Designing a nanobody against a HicB family antitoxin

How does a binder grip a surface where acidic side chains, which prefer to stay in water, lie beside aromatic rings that prefer to be buried? This site on a type II toxin-antitoxin system HicB family antitoxin from Bdellovibrionota poses that problem along a helix, with a neighboring strand offering backbone hydrogen bonds. The structures here are modelled, so every effect on binding is a prediction rather than a measurement.

Target sequence: MKYKGFIGKVEYDESGKVFHGEVLGVADTITFQGQSVKELEKAFKDSVDDYLEFCKQEGLEPQKSVSGETRLRMGEERHIKVALISEQEGKSMNEWLIEAIDQKIKQNAG

Starting nanobody: QVQLVESGGGSVQAGGSLRLSCAASGNTFSIKGTGWFRQGPGKEREGVASIFSYTGATYYTDSVKGRFTISQDNAKNTIYLQMNSLKPEDTAMYFCAGLTKFSGGRLEPGEYDYWGRGTQVTVSS

A model of the two together, with the target as the first chain:
């Protein structure tokens, strides 16, 4: 589940017979639960919104689950090829790589 | 570190109303949400209503929807439960509870860290 840059992981809780979720990668504990997809989505959004309002009122910078940045070790051969291809297409290396990532994501959506 | 004290319980005839109050003291900054729970004779404690400290979002158990309203006055560190159209089935010890994590959809007593001593509500037919 995704909302406002937060990622929620959901598991079935057999003891409570309910779906239990937690937000990943945030130091503060953010959880949610529900017995249906609709309840679970509402609970997730409400938990994130309360955390964000807490941060706003306390003057704190919210911590999100991902940064949008990562380090890639391509190797020299791939690095040279991507640099040449991106220049031929009039794009930065980053722009070219983002397009490739998007294509790969679309191929795995199904 | 947090103290919760309920008040406003009592006896009332079916169809009547009561308003419960819960005063919080101590390190109330740690409280991210509060809720009302109840326990009838020979029954397990069950969630009634909960409210998020910052957004004010609310949750209710189905049997009280439309009849009960949870609210908060953050300036007074107090939460309330307005109980209308009371039924004999609402007879129980009512507890105020405090939650220290950002948790949506929870009316589970096991998730709450601080508890009051309770106030008795008795609804006669």
């Amino acid at each position: 589940m995704k909302y406002k840059g937060f990622i929620g992981k959901v598991e079935y809780d057999e003891s409570g017979k309910v779906f239990h979720g937690e937000v990943l990668g945030v130091a503060d504990t953010i959880t949610f639960q529900g017995q249906s997809v609709k309840e679970l989505e509402k609970a997730f959004k409400d938990s994130v919104d309360d955390y964000l309002e807490f941060c706003k009122q306390e003057g704190l910078e919210p911590q999100k689950s991902v940064s949008g940045e990562t380090r890639l070790r391509m190797g020299e051969e791939r690095h040279i090829k991507v640099a040449l291809i991106s220049e031929q297409e009039g794009k930065s290396m980053n722009e070219w790589l983002i397009e490739a990532i998007d294509q790969k994501i679309k191929q795995n959506a199904g | 570190q947090v103290q919760l004290v309920e008040s406003g319980g009592g006896s009332v005839q079916a169809g009547g109303s009561l308003r419960l109050s819960c005063a919080a003291s101590g390190n109330t900054f740690s409280i991210k949400g509060t809720g009302w729970f109840r326990q009838g004779p020979g029954k397990e404690r069950e969630g009634v209503a909960s409210i998020f400290s910052y957004t004010g979002a609310t949750y209710y158990t189905d049997s009280v929807k439309g009849r009960f309203t949870i609210s908060q006055d953050n300036a007074k560190n107090t939460i309330y439960l307005q109980m209308n159209s009371l039924k004999p089935e609402d007879t129980a010890m009512y507890f105020c509870a405090g939650l220290t994590k950002f948790s949506g959809g929870r009316l589970e007593p096991g998730e709450y860290d601080y508890w009051g001593r309770g106030t008795q509500v008795t609804v006669s037919s």

Numbering is sequential along each chain and follows no antibody scheme. At the start, the binder's CDR1 and CDR2 loops meet the helix, while CDR3 runs along the strand. Each candidate mutates the incumbent, the best binder so far.

1. What does Y54K do, bringing a positive charge in CDR2 to the acidic helix? Result: It is predicted to diminish binding greatly, and the incumbent stays. The tyrosine rests against target D50, E53 and F54, with its backbone hydrogen-bonded to D50. The lysine variant cannot be placed reliably, suggesting that a complementary charge is no substitute for a ring here.

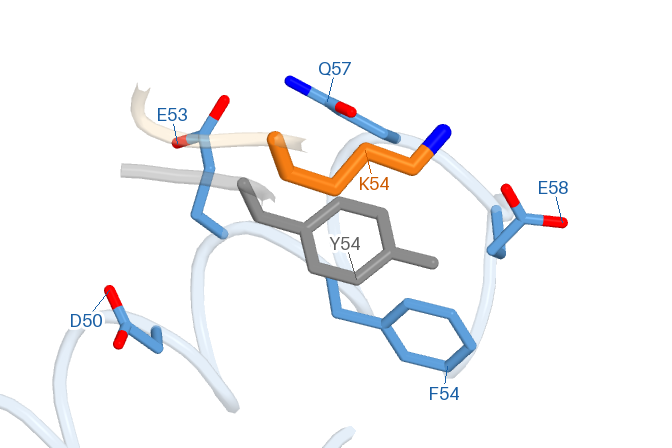
Y54K beside target D50, E53, F54, Q57 and E58, with the old side chain gray, the new one orange and target residues blue. These views use one predicted model apiece and draw its polar contacts as dashes; a bond that most other predictions lack is treated as absent in the text.

2. How does R106H fare in CDR3? Result: It comes out behind in the prediction and is dropped. The arginine hydrogen-bonds to target H20 and Q33 and lies against the latter. Histidine is shorter and usually neutral, but without a dependable model of this complex, the cause of the setback remains open.

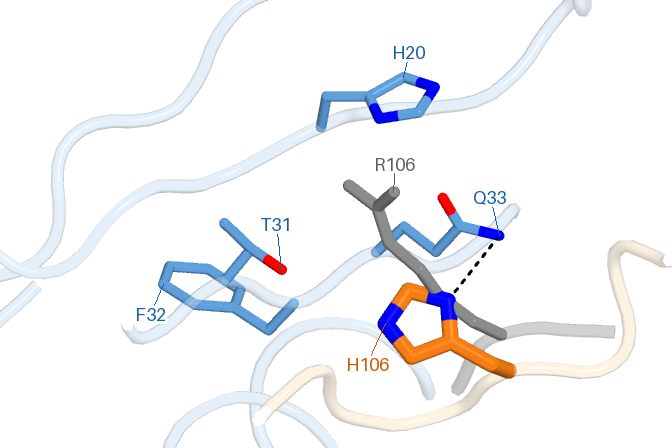
R106H with target H20, T31, F32 and Q33.

3. And R106L, a hydrophobic side chain at the same position? Result: The modelled interface improves, and this candidate becomes the incumbent. Arginine's hydrogen bonds give way to one from the leucine backbone to target Q33. Binder L107 now also leans on Q33, while binder A57 and Y59 settle against target D46. The benefit may therefore come from how the whole nanobody sits, more than from the leucine side chain.

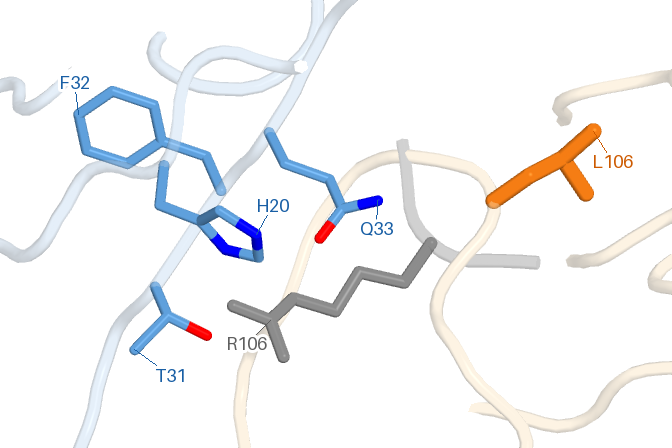
R106L with target H20, T31, F32 and Q33.

4. What happens when F102L replaces a CDR3 ring with a branched chain? Result: Predicted binding is about the same, and phenylalanine is retained. Leucine still meets target I30, Y51 and F54 and pairs with the T31 backbone, but loses D28, D50 and the backbone bond to T29. Elsewhere, binder K32 replaces binder F29 against target F54, and binder F52 loses some helix contacts. A smaller hydrophobic residue apparently serves this nonpolar patch adequately.

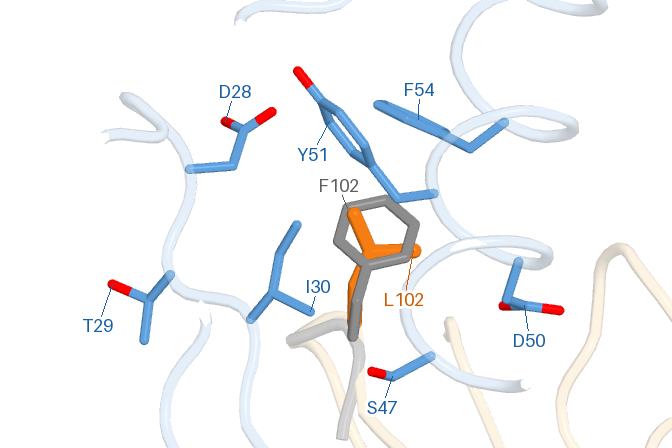
F102L among target D28, T29, I30, S47, D50, Y51 and F54.

5. What follows from F52Y+Y59D, both in CDR2? Result: The pair is computed to be strongly unfavorable and is discarded. In the incumbent, F52 covers target D46, S47 and D50, while binder Y59 touches target A43 and hydrogen-bonds to D46. No trustworthy arrangement emerges for the variant. Aspartate could repel target D46, or the added hydroxyl could crowd the helix, but the two effects cannot be separated.

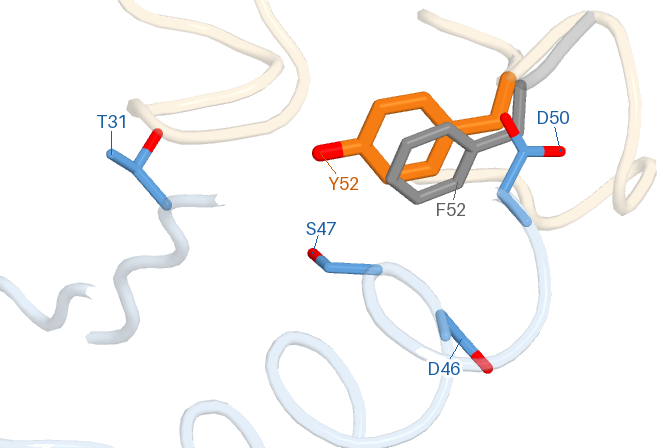
F52Y, overlaid on the earlier design's pose, with target T31, D46, S47 and D50.

6. Turning to CDR1, what does F29I bring? Result: The candidate comes out level in the prediction, leaving the incumbent in place. Phenylalanine lies against target F54 and E58, whereas isoleucine only grazes E58. That lost packing seems to contribute little.

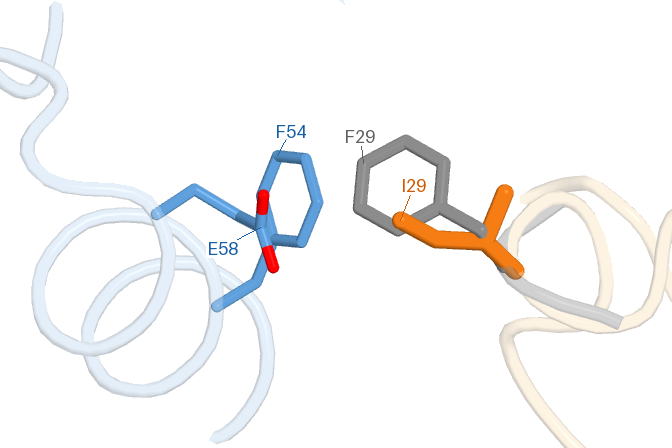
F29I near target F54 and E58.

7. How does the more flexible side chain of F29M compare? Result: Again the modelled interface holds steady, and F29 stays. Methionine also gives up target F54 and merely brushes E58, which supports the idea of a tolerant position.

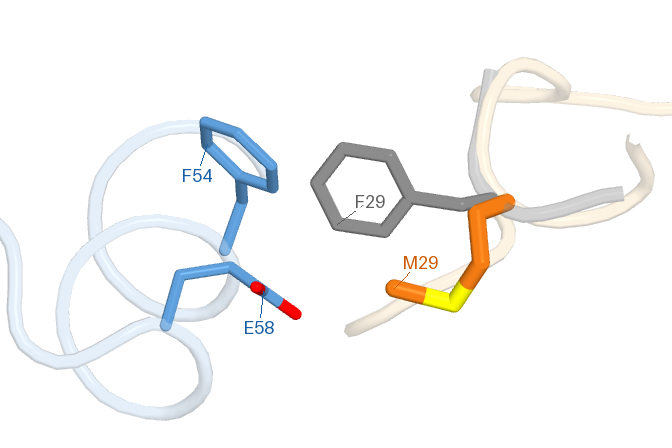
F29M near target F54 and E58.

8. What is the effect of L107F in CDR3? Result: This candidate is predicted to bind far more weakly and is set aside. Leucine sits against target Q33, a polar strand residue. With phenylalanine, the binding geometry becomes uncertain, perhaps because the larger, rigid ring has too little room.

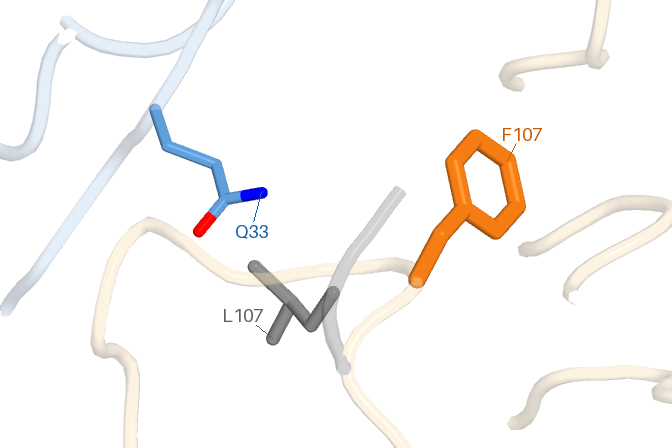
L107F, superimposed on the earlier design's pose, beside target Q33.

9. What if F102D puts a carboxylate in CDR3? Result: The modelled interface deteriorates sharply, so the incumbent stands. Phenylalanine contacts target D28, I30, D50, Y51 and F54, while the aspartate variant finds no convincing placement. A charge here would probably be costly to bury among nonpolar groups, and the target's nearby aspartates could repel it.

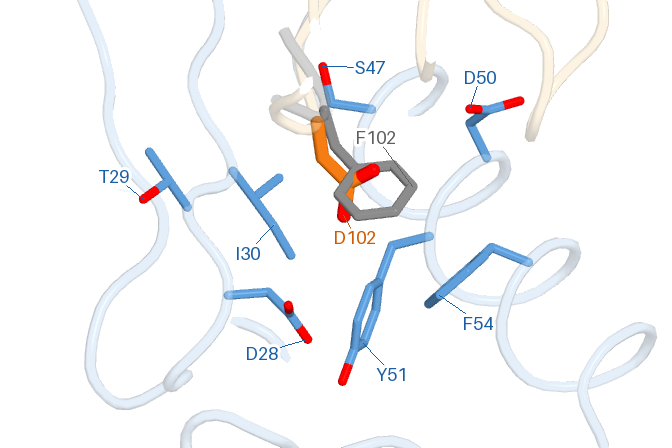
F102D, laid over the earlier design's pose, with target D28, T29, I30, S47, D50, Y51 and F54.

10. Where does Y59G+F102L, spanning CDR2 and CDR3, land? Result: It comes out far behind in the prediction, and neither mutation is kept. The complex is too uncertain to read contacts from. Since F102L alone is neutral, suspicion falls on Y59G or on the combination. Glycine removes the side chain that engages target A43 and D46, and may also loosen the backbone.

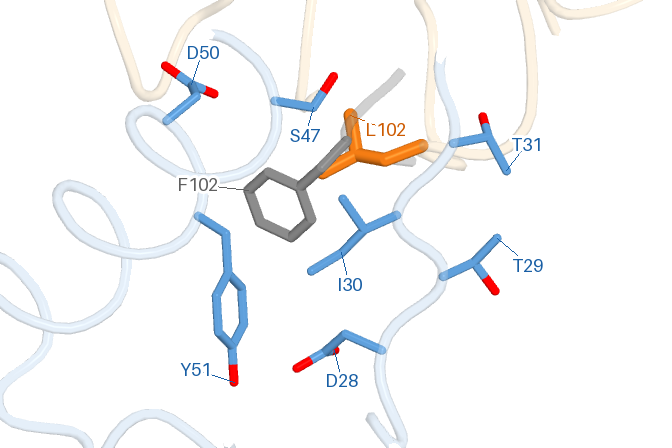
F102L, overlaid on the earlier design's pose, with target D28, T29, I30, T31, S47, D50 and Y51.

11. What does L107S do beside the target strand? Result: It is predicted to boost binding and joins R106L in the incumbent. Serine makes only glancing contact with target Q33, where leucine was packed. Binder K32 gains contact with target F54, and binder S103 stops packing against target T31. A small polar residue may let the loop settle more comfortably, though the contacts do not establish this.

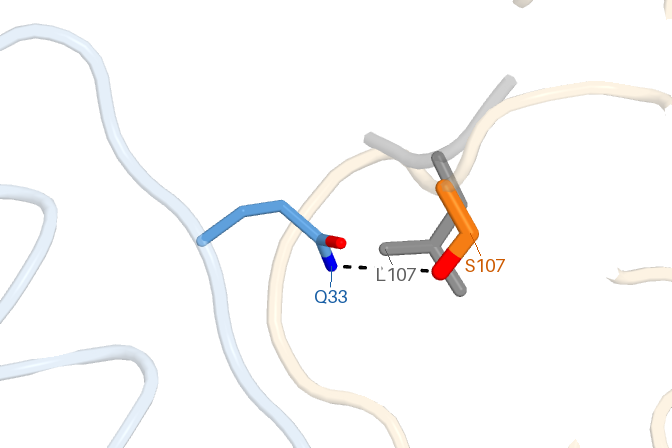
L107S beside target Q33.

12. How do the adjacent CDR2 mutations S53N+Y54H play out? Result: Together they are computed to be favorable, and both are carried forward. Binder residue 53 only skims target D50 before and after. Histidine preserves tyrosine's packing against target D50, E53 and F54 and its backbone bond, and adds a side-chain hydrogen bond to D50. Binder T55 also reaches target E53. A ring that donates a hydrogen bond plausibly suits this acidic helix, but neither mutation is tested alone.

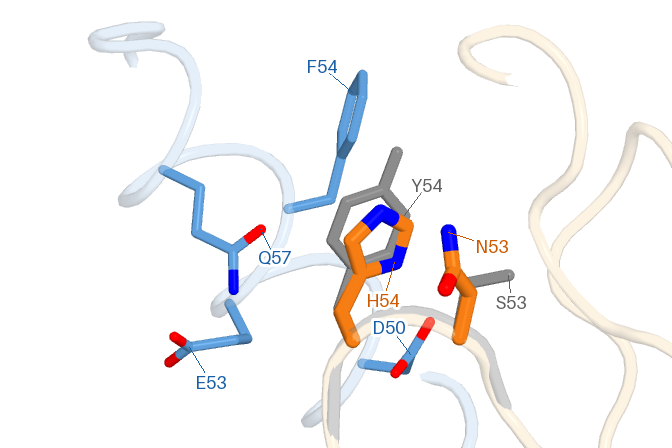
S53N+Y54H with target D50, E53, F54 and Q57.

13. What comes of S107D, exchanging a hydroxyl for a carboxylate? Result: Much weaker binding is predicted, and serine stays. In the current incumbent, S107 hydrogen-bonds to target Q33, whereas the aspartate variant cannot be positioned with confidence. Negative charge may be unwelcome near such an acidic site. Taken together, the variants here suggest a preference for something small and uncharged.

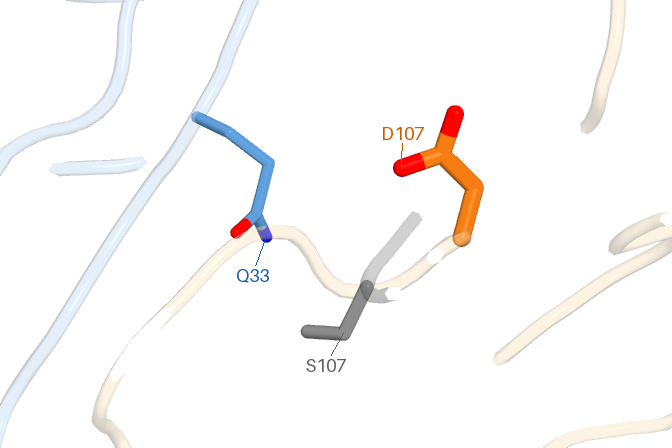
S107D, superimposed on the earlier design's pose, beside target Q33.

14. What happens when S103A removes a CDR3 hydroxyl? Result: The change is computed to be roughly neutral and is not adopted. Serine hydrogen-bonds to target T31 and Q33, while alanine scarcely reaches T31 and S47. Binder G104 and S107 each lose a bond to target Q33, but the backbone of binder L106 gains one. This polar network seems able to rearrange at little cost.

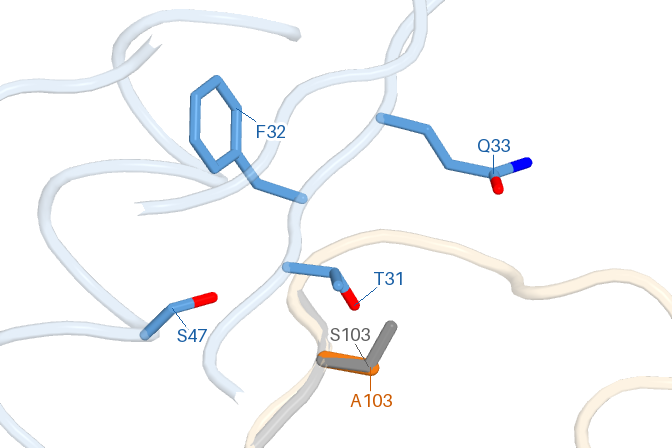
S103A with target T31, F32, Q33 and S47.

15. How does a larger ring in CDR1, F29W, perform? Result: The prediction is essentially a tie, so the incumbent remains. Tryptophan keeps contact with target F54 but loses E58. As with isoleucine and methionine, the exact shape of this hydrophobic side chain appears unimportant.

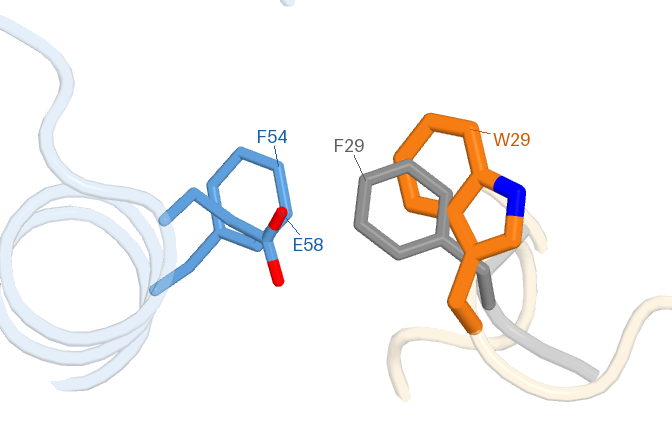
F29W near target F54 and E58.

16. What does G56D, an acidic residue in CDR2, change? Result: Predicted binding hardly moves, and glycine is retained. Glycine lies just within reach of target D50, and aspartate makes no consistent target contact. Its charge probably stays in water, where it matters little.

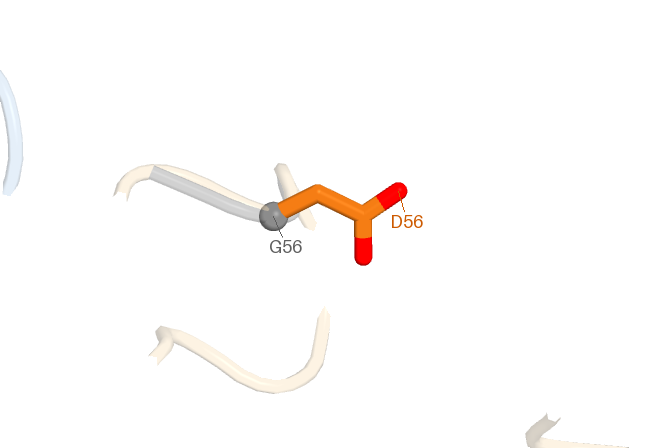
G56D, with no target residue close enough to be drawn.

The best design overall carries S53N+Y54H+R106L+L107S. It is predicted to bind much more tightly than the starting nanobody, although confidence in its modelled interface is moderate.

Final sequence: QVQLVESGGGSVQAGGSLRLSCAASGNTFSIKGTGWFRQGPGKEREGVASIFNHTGATYYTDSVKGRFTISQDNAKNTIYLQMNSLKPEDTAMYFCAGLTKFSGGLSEPGEYDYWGRGTQVTVSS

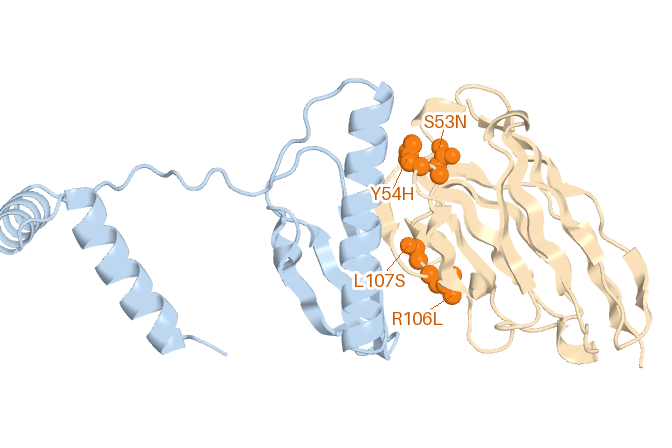
The final complex, with the target pale blue, the binder pale orange and side chains that differ from the start as orange spheres.

What, then, does this target want? Along the helix, the predictions favor rings and uncharged hydrogen-bond donors. Binder F52 provides packing, H54 (introduced with N53) and T55 bond to target D50, and binder Y59 bonds to target D46. Along the strand, they favor backbone pairing of binder F102 and G104 with target T29, T31 and Q33. Binder position 102 calls for a hydrophobic side chain, phenylalanine or leucine, against target I30, Y51 and F54. Of the residues tried, leucine does best at binder position 106 and the small, neutral serine at 107, while positions 29, 56 and 103 tolerate the mutations tested.

The predictions argue against lysine at binder position 54, aspartate at 102 or 107, histidine at 106 and phenylalanine at 107. They also disfavor both pairs that remove Y59, so keeping that tyrosine is the cautious choice.